# A minibinder on the helical surface of 6-carboxy-5,6,7,8-tetrahydropterin synthase

The surface covered by this binder was a largely helical patch of bacterial 6-carboxy-5,6,7,8-tetrahydropterin synthase, where nonpolar side chains lay among lysines, asparagines and aspartates. All structures and effects on binding described here were computed, and none was measured.

Target sequence: MIVYKKFTIESARSLPNLPDNHPCKRVHGHSFKIIISLEGSINEKTGFVIDFSDIEKAFNPIKNILDHVYLNDIEGLENPSSENLCIWIWDKLKVKLPELFKIEIKETSSTGCIYKGELR

Starting binder, 88 residues: NNREMKRKIKRAFKAMTYDEALKYYQELAERGELTEETAGYAYGLLSLYLIWLLQNGKITPAQFKRRDATLNRVHEKVMAEVRRRAGQ

The predicted pose of the binder on its target:
Amino acid sequence: MIVYKKFTIESARSLPNLPDNHPCKRVHGHSFKIIISLEGSINEKTGFVIDFSDIEKAFNPIKNILDHVYLNDIEGLENPSSENLCIWIWDKLKVKLPELFKIEIKETSSTGCIYKGELR
Amino acid sequence: NNREMKRKIKRAFKAMTYDEALKYYQELAERGELTEETAGYAYGLLSLYLIWLLQNGKITPAQFKRRDATLNRVHEKVMAEVRRRAGQ
């Protein structure tokens, strides 16, 4: 069984390794929708795979680092593409949520990145 | 402002052990120097510090679980105080 919770952050970033004339090389604001998915068995006593509030509790300190900041100032996010942001979040969140299955980050309504903890 | 306070907190924590940083967080709250945003930021940095200690073998999983629970209790108290002052 897979369960999920969605979060939104508002952050600034630049993508420093793009050509000088690329708009995303300059600092820009961005709204990111972050979907945290867990996989597990239903607990027979509670009826939950996990309490959704526990997903929120695990992610909240990470969200507080990412939200309303310039992402490039965060150690490990000096090149904060959605792909690198997925990996960074996974590495922190997996420690707290062993059942973590997938991180999805939507940059727009039509574009995003999905990471399932693949070897890099 | 919140941006300046975040920079101050990050700089201070870099010079501290985890226990010193947790104490400093509580002191900032007691002095009324935190907003919801800056308290949340400090809490986030402390949480990442514990994760780093665990991932680098500086603490055991049992020590991590205990310290994480303590951090969450401290953060709840800090947020209650921050919100109380904001409601004055």
């Amino acid at each position: 069984m897979i369960v999920y919770k969605k979060f939104t952050i508002e952050s600034a970033r630049s993508l420093p390794n793009l050509p000088d004339n690329h708009p995303c090389k300059r600092v820009h604001g961005h709204s990111f929708k972050i979907i945290i998915s867990l996989e597990g068995s239903i607990n027979e006593k509670t009826g939950f795979v996990i309490d959704f509030s526990d997903i929120e509790k695990a992610f909240n300190p990470i969200k507080n680092i990412l939200d309303h900041v310039y992402l490039n100032d965060i150690e490990g996010l000096e090149n904060p593409s959605s792909e690198n942001l997925c990996i960074w979040i996974w590495d922190k969140l997996k420690v707290k949520l062993p059942e973590l299955f997938k991180i999805e980050i939507k940059e727009t309504s039509s574009t995003g990145c999905i990471y399932k903890g693949e070897l890099r | 402002n919140n941006r300046e306070m975040k920079r101050k907190i990050k700089r201070a924590f870099k010079a501290m052990t985890y226990d010193e940083a947790l104490k400093y967080y509580q002191e900032l709250a007691e002095r009324g120097e935190l907003t919801e945003e800056t308290a949340g930021y400090a809490y986030g940095l402390l949480s990442l510090y514990l994760i780093w200690l665990l991932q680098n073998g500086k603490i055991t999983p049992a020590q991590f679980k205990r310290r994480d629970a303590t951090l969450n209790r401290v953060h709840e108290k800090v947020m209650a105080e921050v919100r109380r002052r904001a409601g004055q």

The binder met the target mainly through its third helix, which ran from target P61, N64 and I65 toward K92, V95 and K96. Its fourth helix also reached target V95 and K96, while binder K10, in the first helix, hydrogen-bonded to the backbone of target D73. Each trial made one change to the best design so far, called the reference, and was compared with it.

## The middle of helix 3 and the site around target K96

In the first trial, G44W made predicted binding far weaker. Binder G44, in helix 3, had only grazed target P61 and I65, and the tryptophan variant could not be placed reliably on the target. Glycine lets helices approach closely, so the sparse contact probably marked a tight fit with no room for an indole ring.

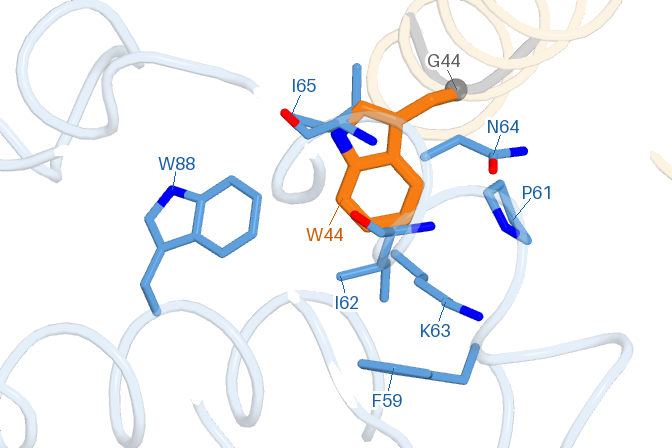
G44W overlaid on the reference pose near target P61, I65 and W88, with the old side chain in gray, the new one in orange and target residues in blue. Here and below, any dashes link polar atoms that lie close in one sampled model; a bond that most other predictions lack is treated as absent in the text.

Here is what S47N did to this binder: it left predicted affinity about the same. Binder S47, in helix 3, had rested against target P61 and hydrogen-bonded to target K96. Asparagine kept the proline contact, but the hydrogen bond disappeared, as did a salt bridge from binder D68 to the same lysine. The contacts did not explain why these losses cost so little, and the change was not kept.

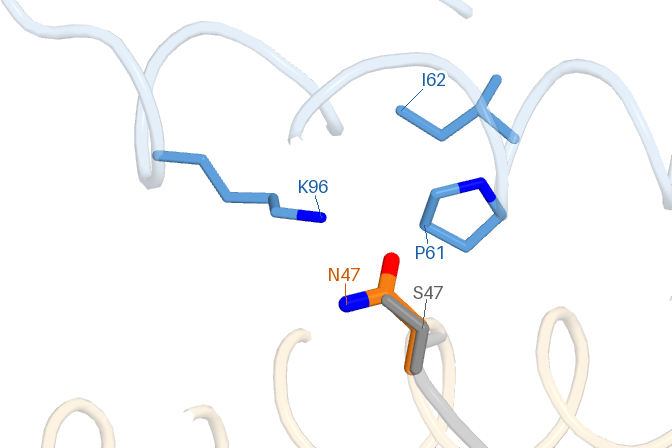
S47N beside target P61, I62 and K96.

The D68H variant's computed affinity for the target fell sharply. Binder D68, in helix 4, had formed the salt bridge with target K96, and with histidine no dependable binding arrangement emerged. Histidine is bulkier and mostly uncharged at neutral pH, which likely made it a poor partner for the lysine.

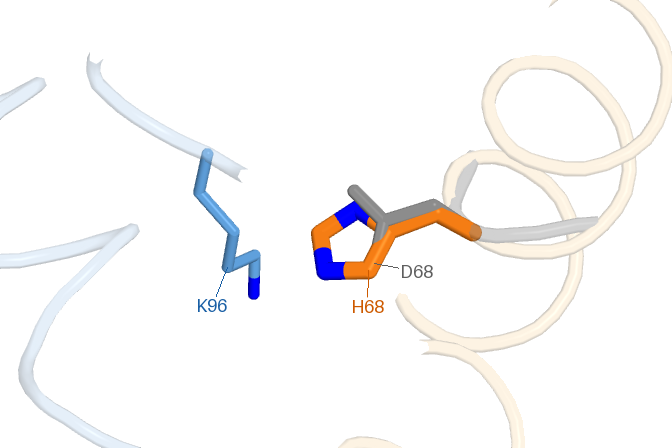
D68H overlaid on the reference pose beside target K96.

## Helix 3 from target P61 to V95

Y43M made modelled binding much weaker. The ring of binder Y43 had lain against target P61, whereas the methionine variant had no well-defined position on the target. Aromatic rings pack favorably on proline, and a flexible chain may have been unable to replace that flat face.

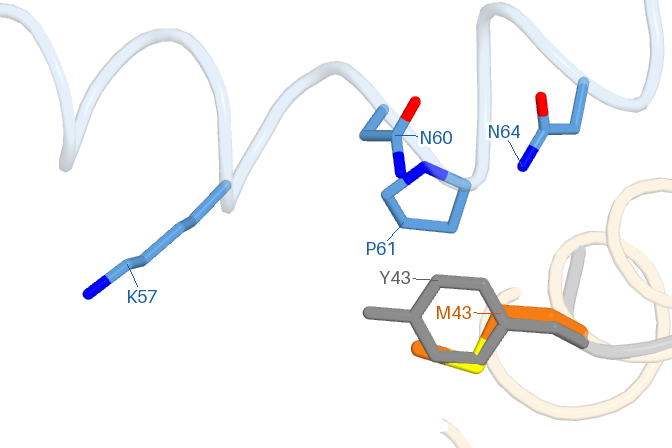
Y43M overlaid on the reference pose near target K57, N60, P61 and N64.

The effect of Y43I was to lower predicted affinity greatly. With the tyrosine's contact on target P61 removed, the binder's placement again became uncertain. Isoleucine, like methionine, is nonpolar, so hydrophobicity alone seemed insufficient at this position.

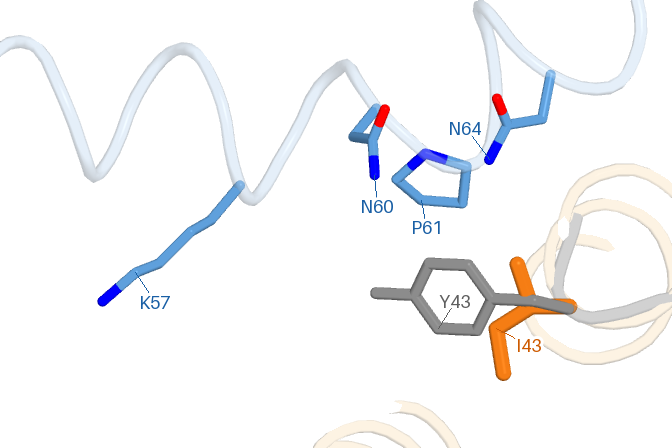
Y43I overlaid on the reference pose near target K57, N60, P61 and N64.

The Q55F variant's expected affinity decreased steeply. Binder Q55, farther along helix 3, had hydrogen-bonded to the backbone of target D91 and leaned on target V95. No trustworthy complex was obtained with phenylalanine. Its ring might suit a valine, but it cannot donate the hydrogen bond that plausibly fastened this part of the helix.

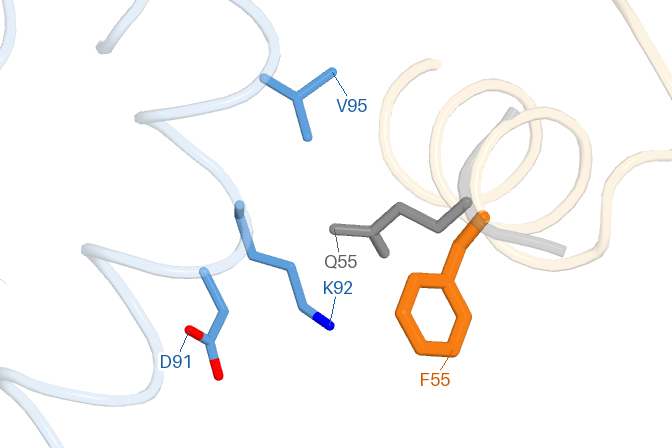
Q55F overlaid on the reference pose near target D91, K92 and V95.

Y43W made predicted binding stronger. Where the binder's tyrosine had packed against target P61, tryptophan covered both P61 and N60. The larger ring system apparently preserved the aromatic face that methionine and isoleucine lacked and spread it over more of the target helix. This variant became the reference.

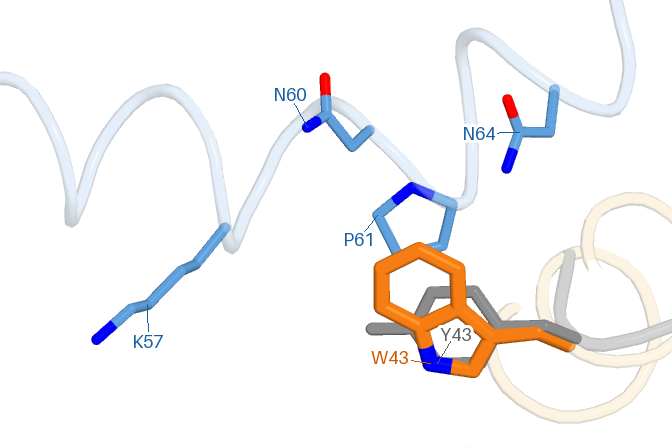
Y43W beside target K57, N60, P61 and N64.

What Q55M did to this binder was to lower its computed affinity greatly. In the new reference, binder Q55 still hydrogen-bonded to the backbone of target D91, but the methionine variant found no convincing fit. Methionine is close to glutamine in size and lacks its amide. Taken with the phenylalanine result, this pointed to the hydrogen bond as the important feature.

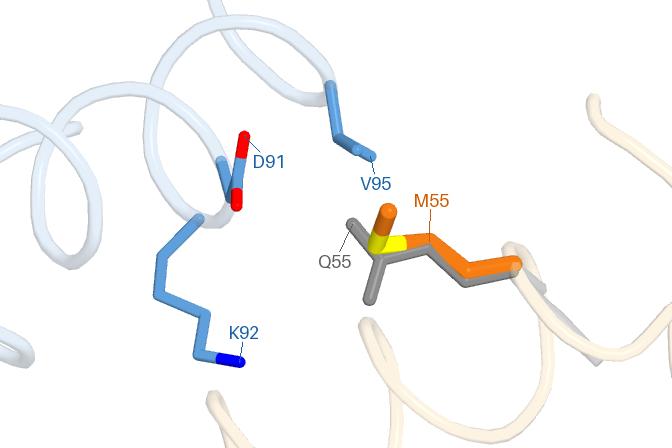
Q55M overlaid on the reference pose near target D91, K92 and V95.

The L48K variant's predicted affinity dropped far below that of the reference. Binder L48, in the middle of helix 3, had nestled among target I65, W88 and K92, and lysine left the geometry of the complex in doubt. Burying a charge in this largely nonpolar site, next to a target lysine, was probably too costly.

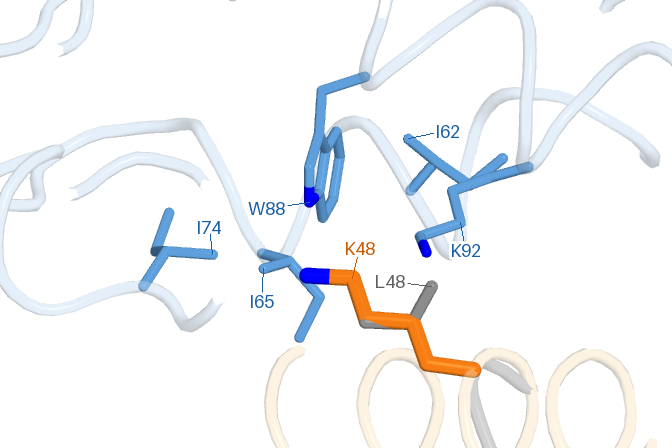
L48K overlaid on the reference pose near target I65, W88 and K92.

L54V made modelled binding stronger. In the reference, binder L54 of helix 3 had packed against target V95, which the shorter valine only brushed. Less bulk may have let neighboring side chains settle better, although the contacts alone did not account for the gain. The change was carried forward alongside Y43W.

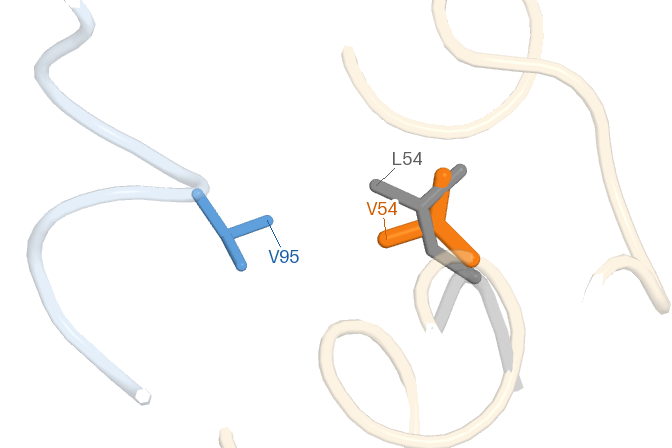
L54V beside target V95.

## Helix 4 beyond the contact surface

Here is what A80K did: it kept predicted affinity essentially unchanged. Neither alanine nor lysine at this position in binder helix 4 made lasting contact with the target, so the added charge presumably had little to act on. The reference stayed as it was.

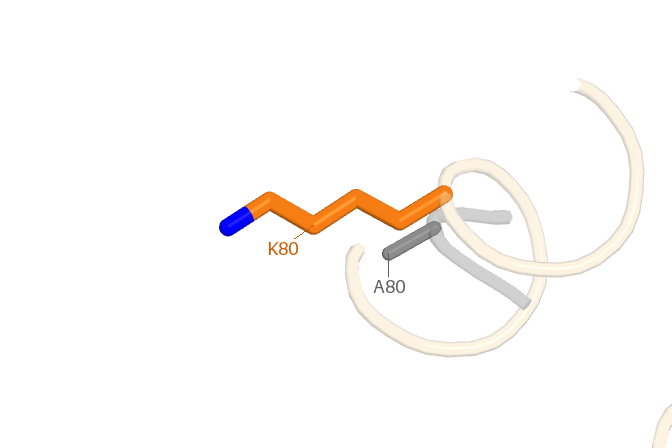
A80K, with no target residue close enough to be drawn.

The K77E variant's computed affinity was roughly maintained. Binder K77, also in helix 4, had no persistent partner on the target, and glutamate gained none. That separation probably explained why even a reversal of charge was tolerated. The change was not adopted.

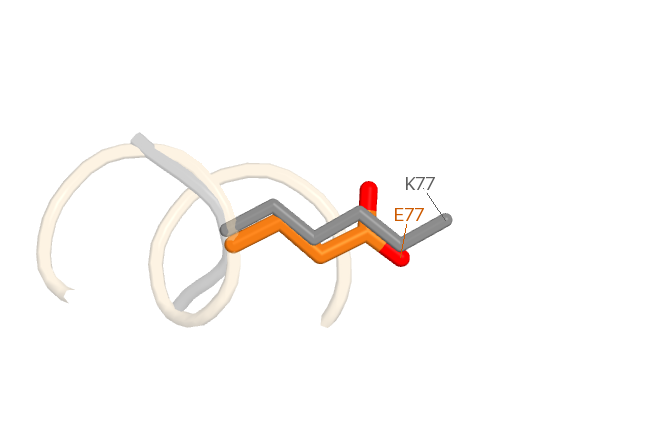
K77E, with no target residue close enough to be drawn.

## The face of helix 3 between target N64 and K96

I51L made predicted binding weaker. Binder I51 had packed against target K92, V95 and K96, and leucine touched the same residues, so no lost partner explained the decline. Isoleucine branches closer to the backbone, a shape that may have fitted better between the valine and the nonpolar stems of the lysines.

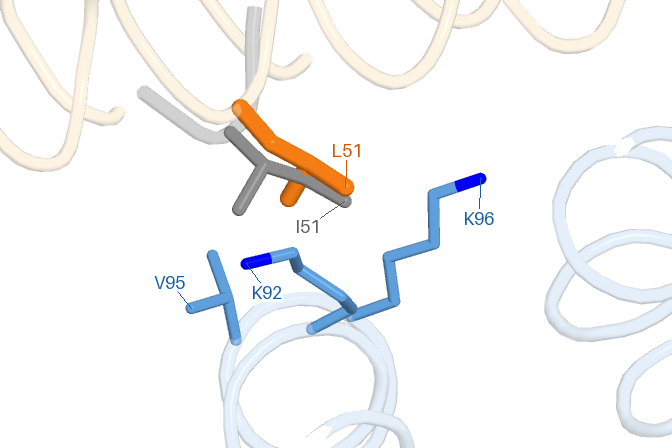
I51L beside target K92, V95 and K96.

The effect of G40I was to lower modelled affinity sharply. Binder G40, early in helix 3, had made only glancing contact with target N64 in this reference, while isoleucine packed against it. The added contact may have come at the price of holding the helix away from its best position.

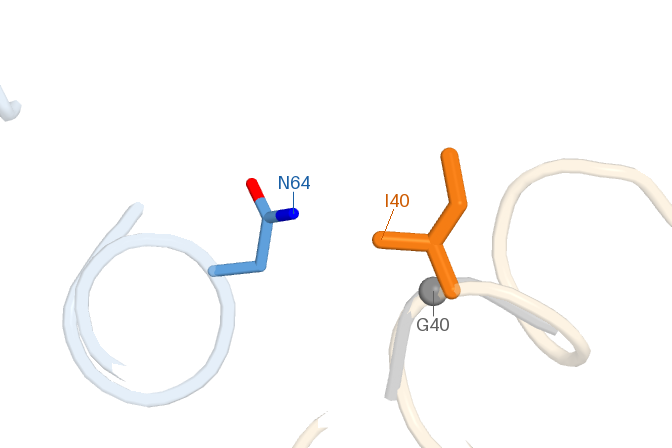
G40I beside target N64.

When S47N was tried on the reference carrying W43 and V54, the variant's predicted affinity increased. This time the binder's asparagine kept both of serine's interactions, the packing on target P61 and the hydrogen bond to target K96. The intervening changes may have shifted the helix enough to suit the longer side chain, though neither was tested separately for that effect. N47 joined the reference.

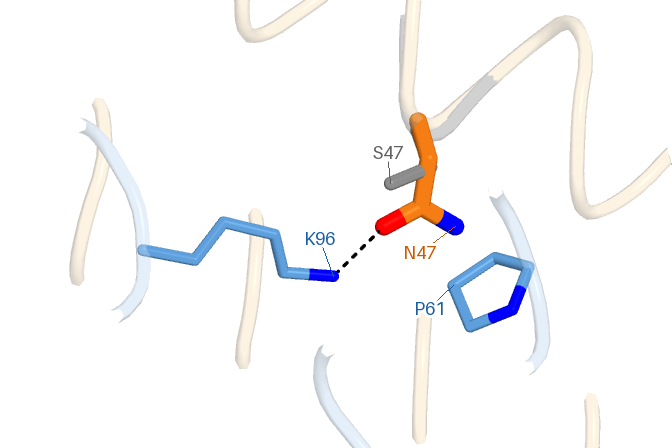
S47N beside target P61 and K96.

G44W, repeated on this reference, made predicted binding far weaker. Binder G44 still lay in light contact with target P61 and I65, and tryptophan again yielded no reliable complex. The changes elsewhere had apparently opened no space for a large side chain.

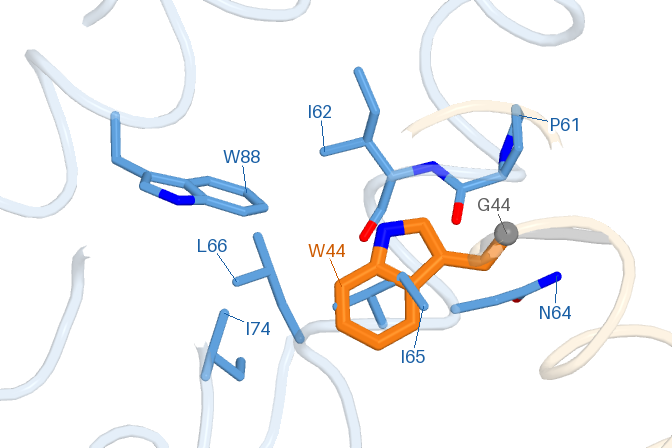
G44W overlaid on the reference pose near target P61, I65 and W88.

What G40T did was to reduce expected affinity greatly. In this reference, the backbone of binder G40 hydrogen-bonded to target N64, and threonine replaced that bond with packing on the same residue. Polar threonine and nonpolar isoleucine both branch next to the backbone, which suggested that bulk or shape mattered more here than polarity.

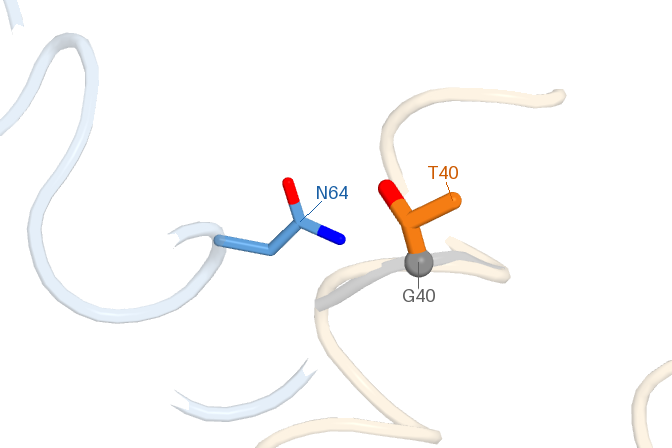
G40T beside target N64.

The N47D variant's predicted affinity was about maintained. Aspartate kept the packing on target P61 and turned the hydrogen bond with target K96 into a salt bridge, but binder D68 lost its own bridge to that lysine. The two carboxylates seemed to compete for one partner, giving no net benefit, and N47 was retained.

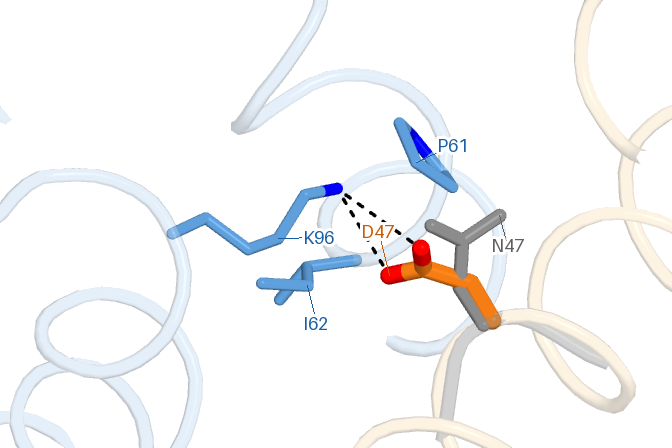
N47D beside target P61, I62 and K96.

## The interface as a whole

The best design carried Y43W, S47N and L54V. It was predicted to bind far better than the starting design, and its interface was modelled with confidence.

Final binder: NNREMKRKIKRAFKAMTYDEALKYYQELAERGELTEETAGYAWGLLNLYLIWLVQNGKITPAQFKRRDATLNRVHEKVMAEVRRRAGQ

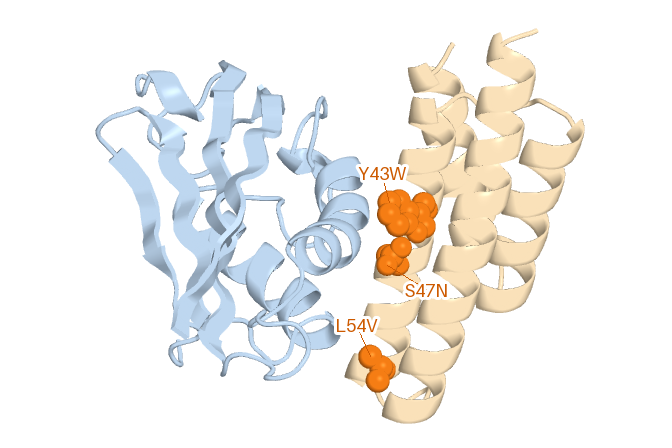
The whole final complex, with the target in pale blue, the binder in pale orange and the side chains changed by Y43W, S47N and L54V as orange spheres.

Against this target, the predictions favored a closely seated helix 3 with a nonpolar center. Binder L48 lay against target I65, W88 and K92, and isoleucine was preferred to leucine at binder position 51, by target V95. Binder Y41 and L45 on target I65, and binder F64 on target V95, added packing but were never varied. Binder position 43 called for an aromatic ring over target P61, with tryptophan the best of those tried, while position 54 did better with valine than with leucine.

Around that center, the predictions favored specific polar partners: binder Q55 for the backbone of target D91, and binder D68 for target K96. Binder position 47 suited a small polar side chain able to reach the same lysine. Asparagine surpassed serine there once W43 and V54 were present, and aspartate did about as well.

The changes to avoid in the binder, by these predictions, were bulky or branched replacements for G40 and G44, a nonaromatic residue at 43, a positive charge at 48, and loss of the amide at 55 or the carboxylate at 68. Altering charge away from the interface, at binder positions 77 and 80, offered no predicted advantage.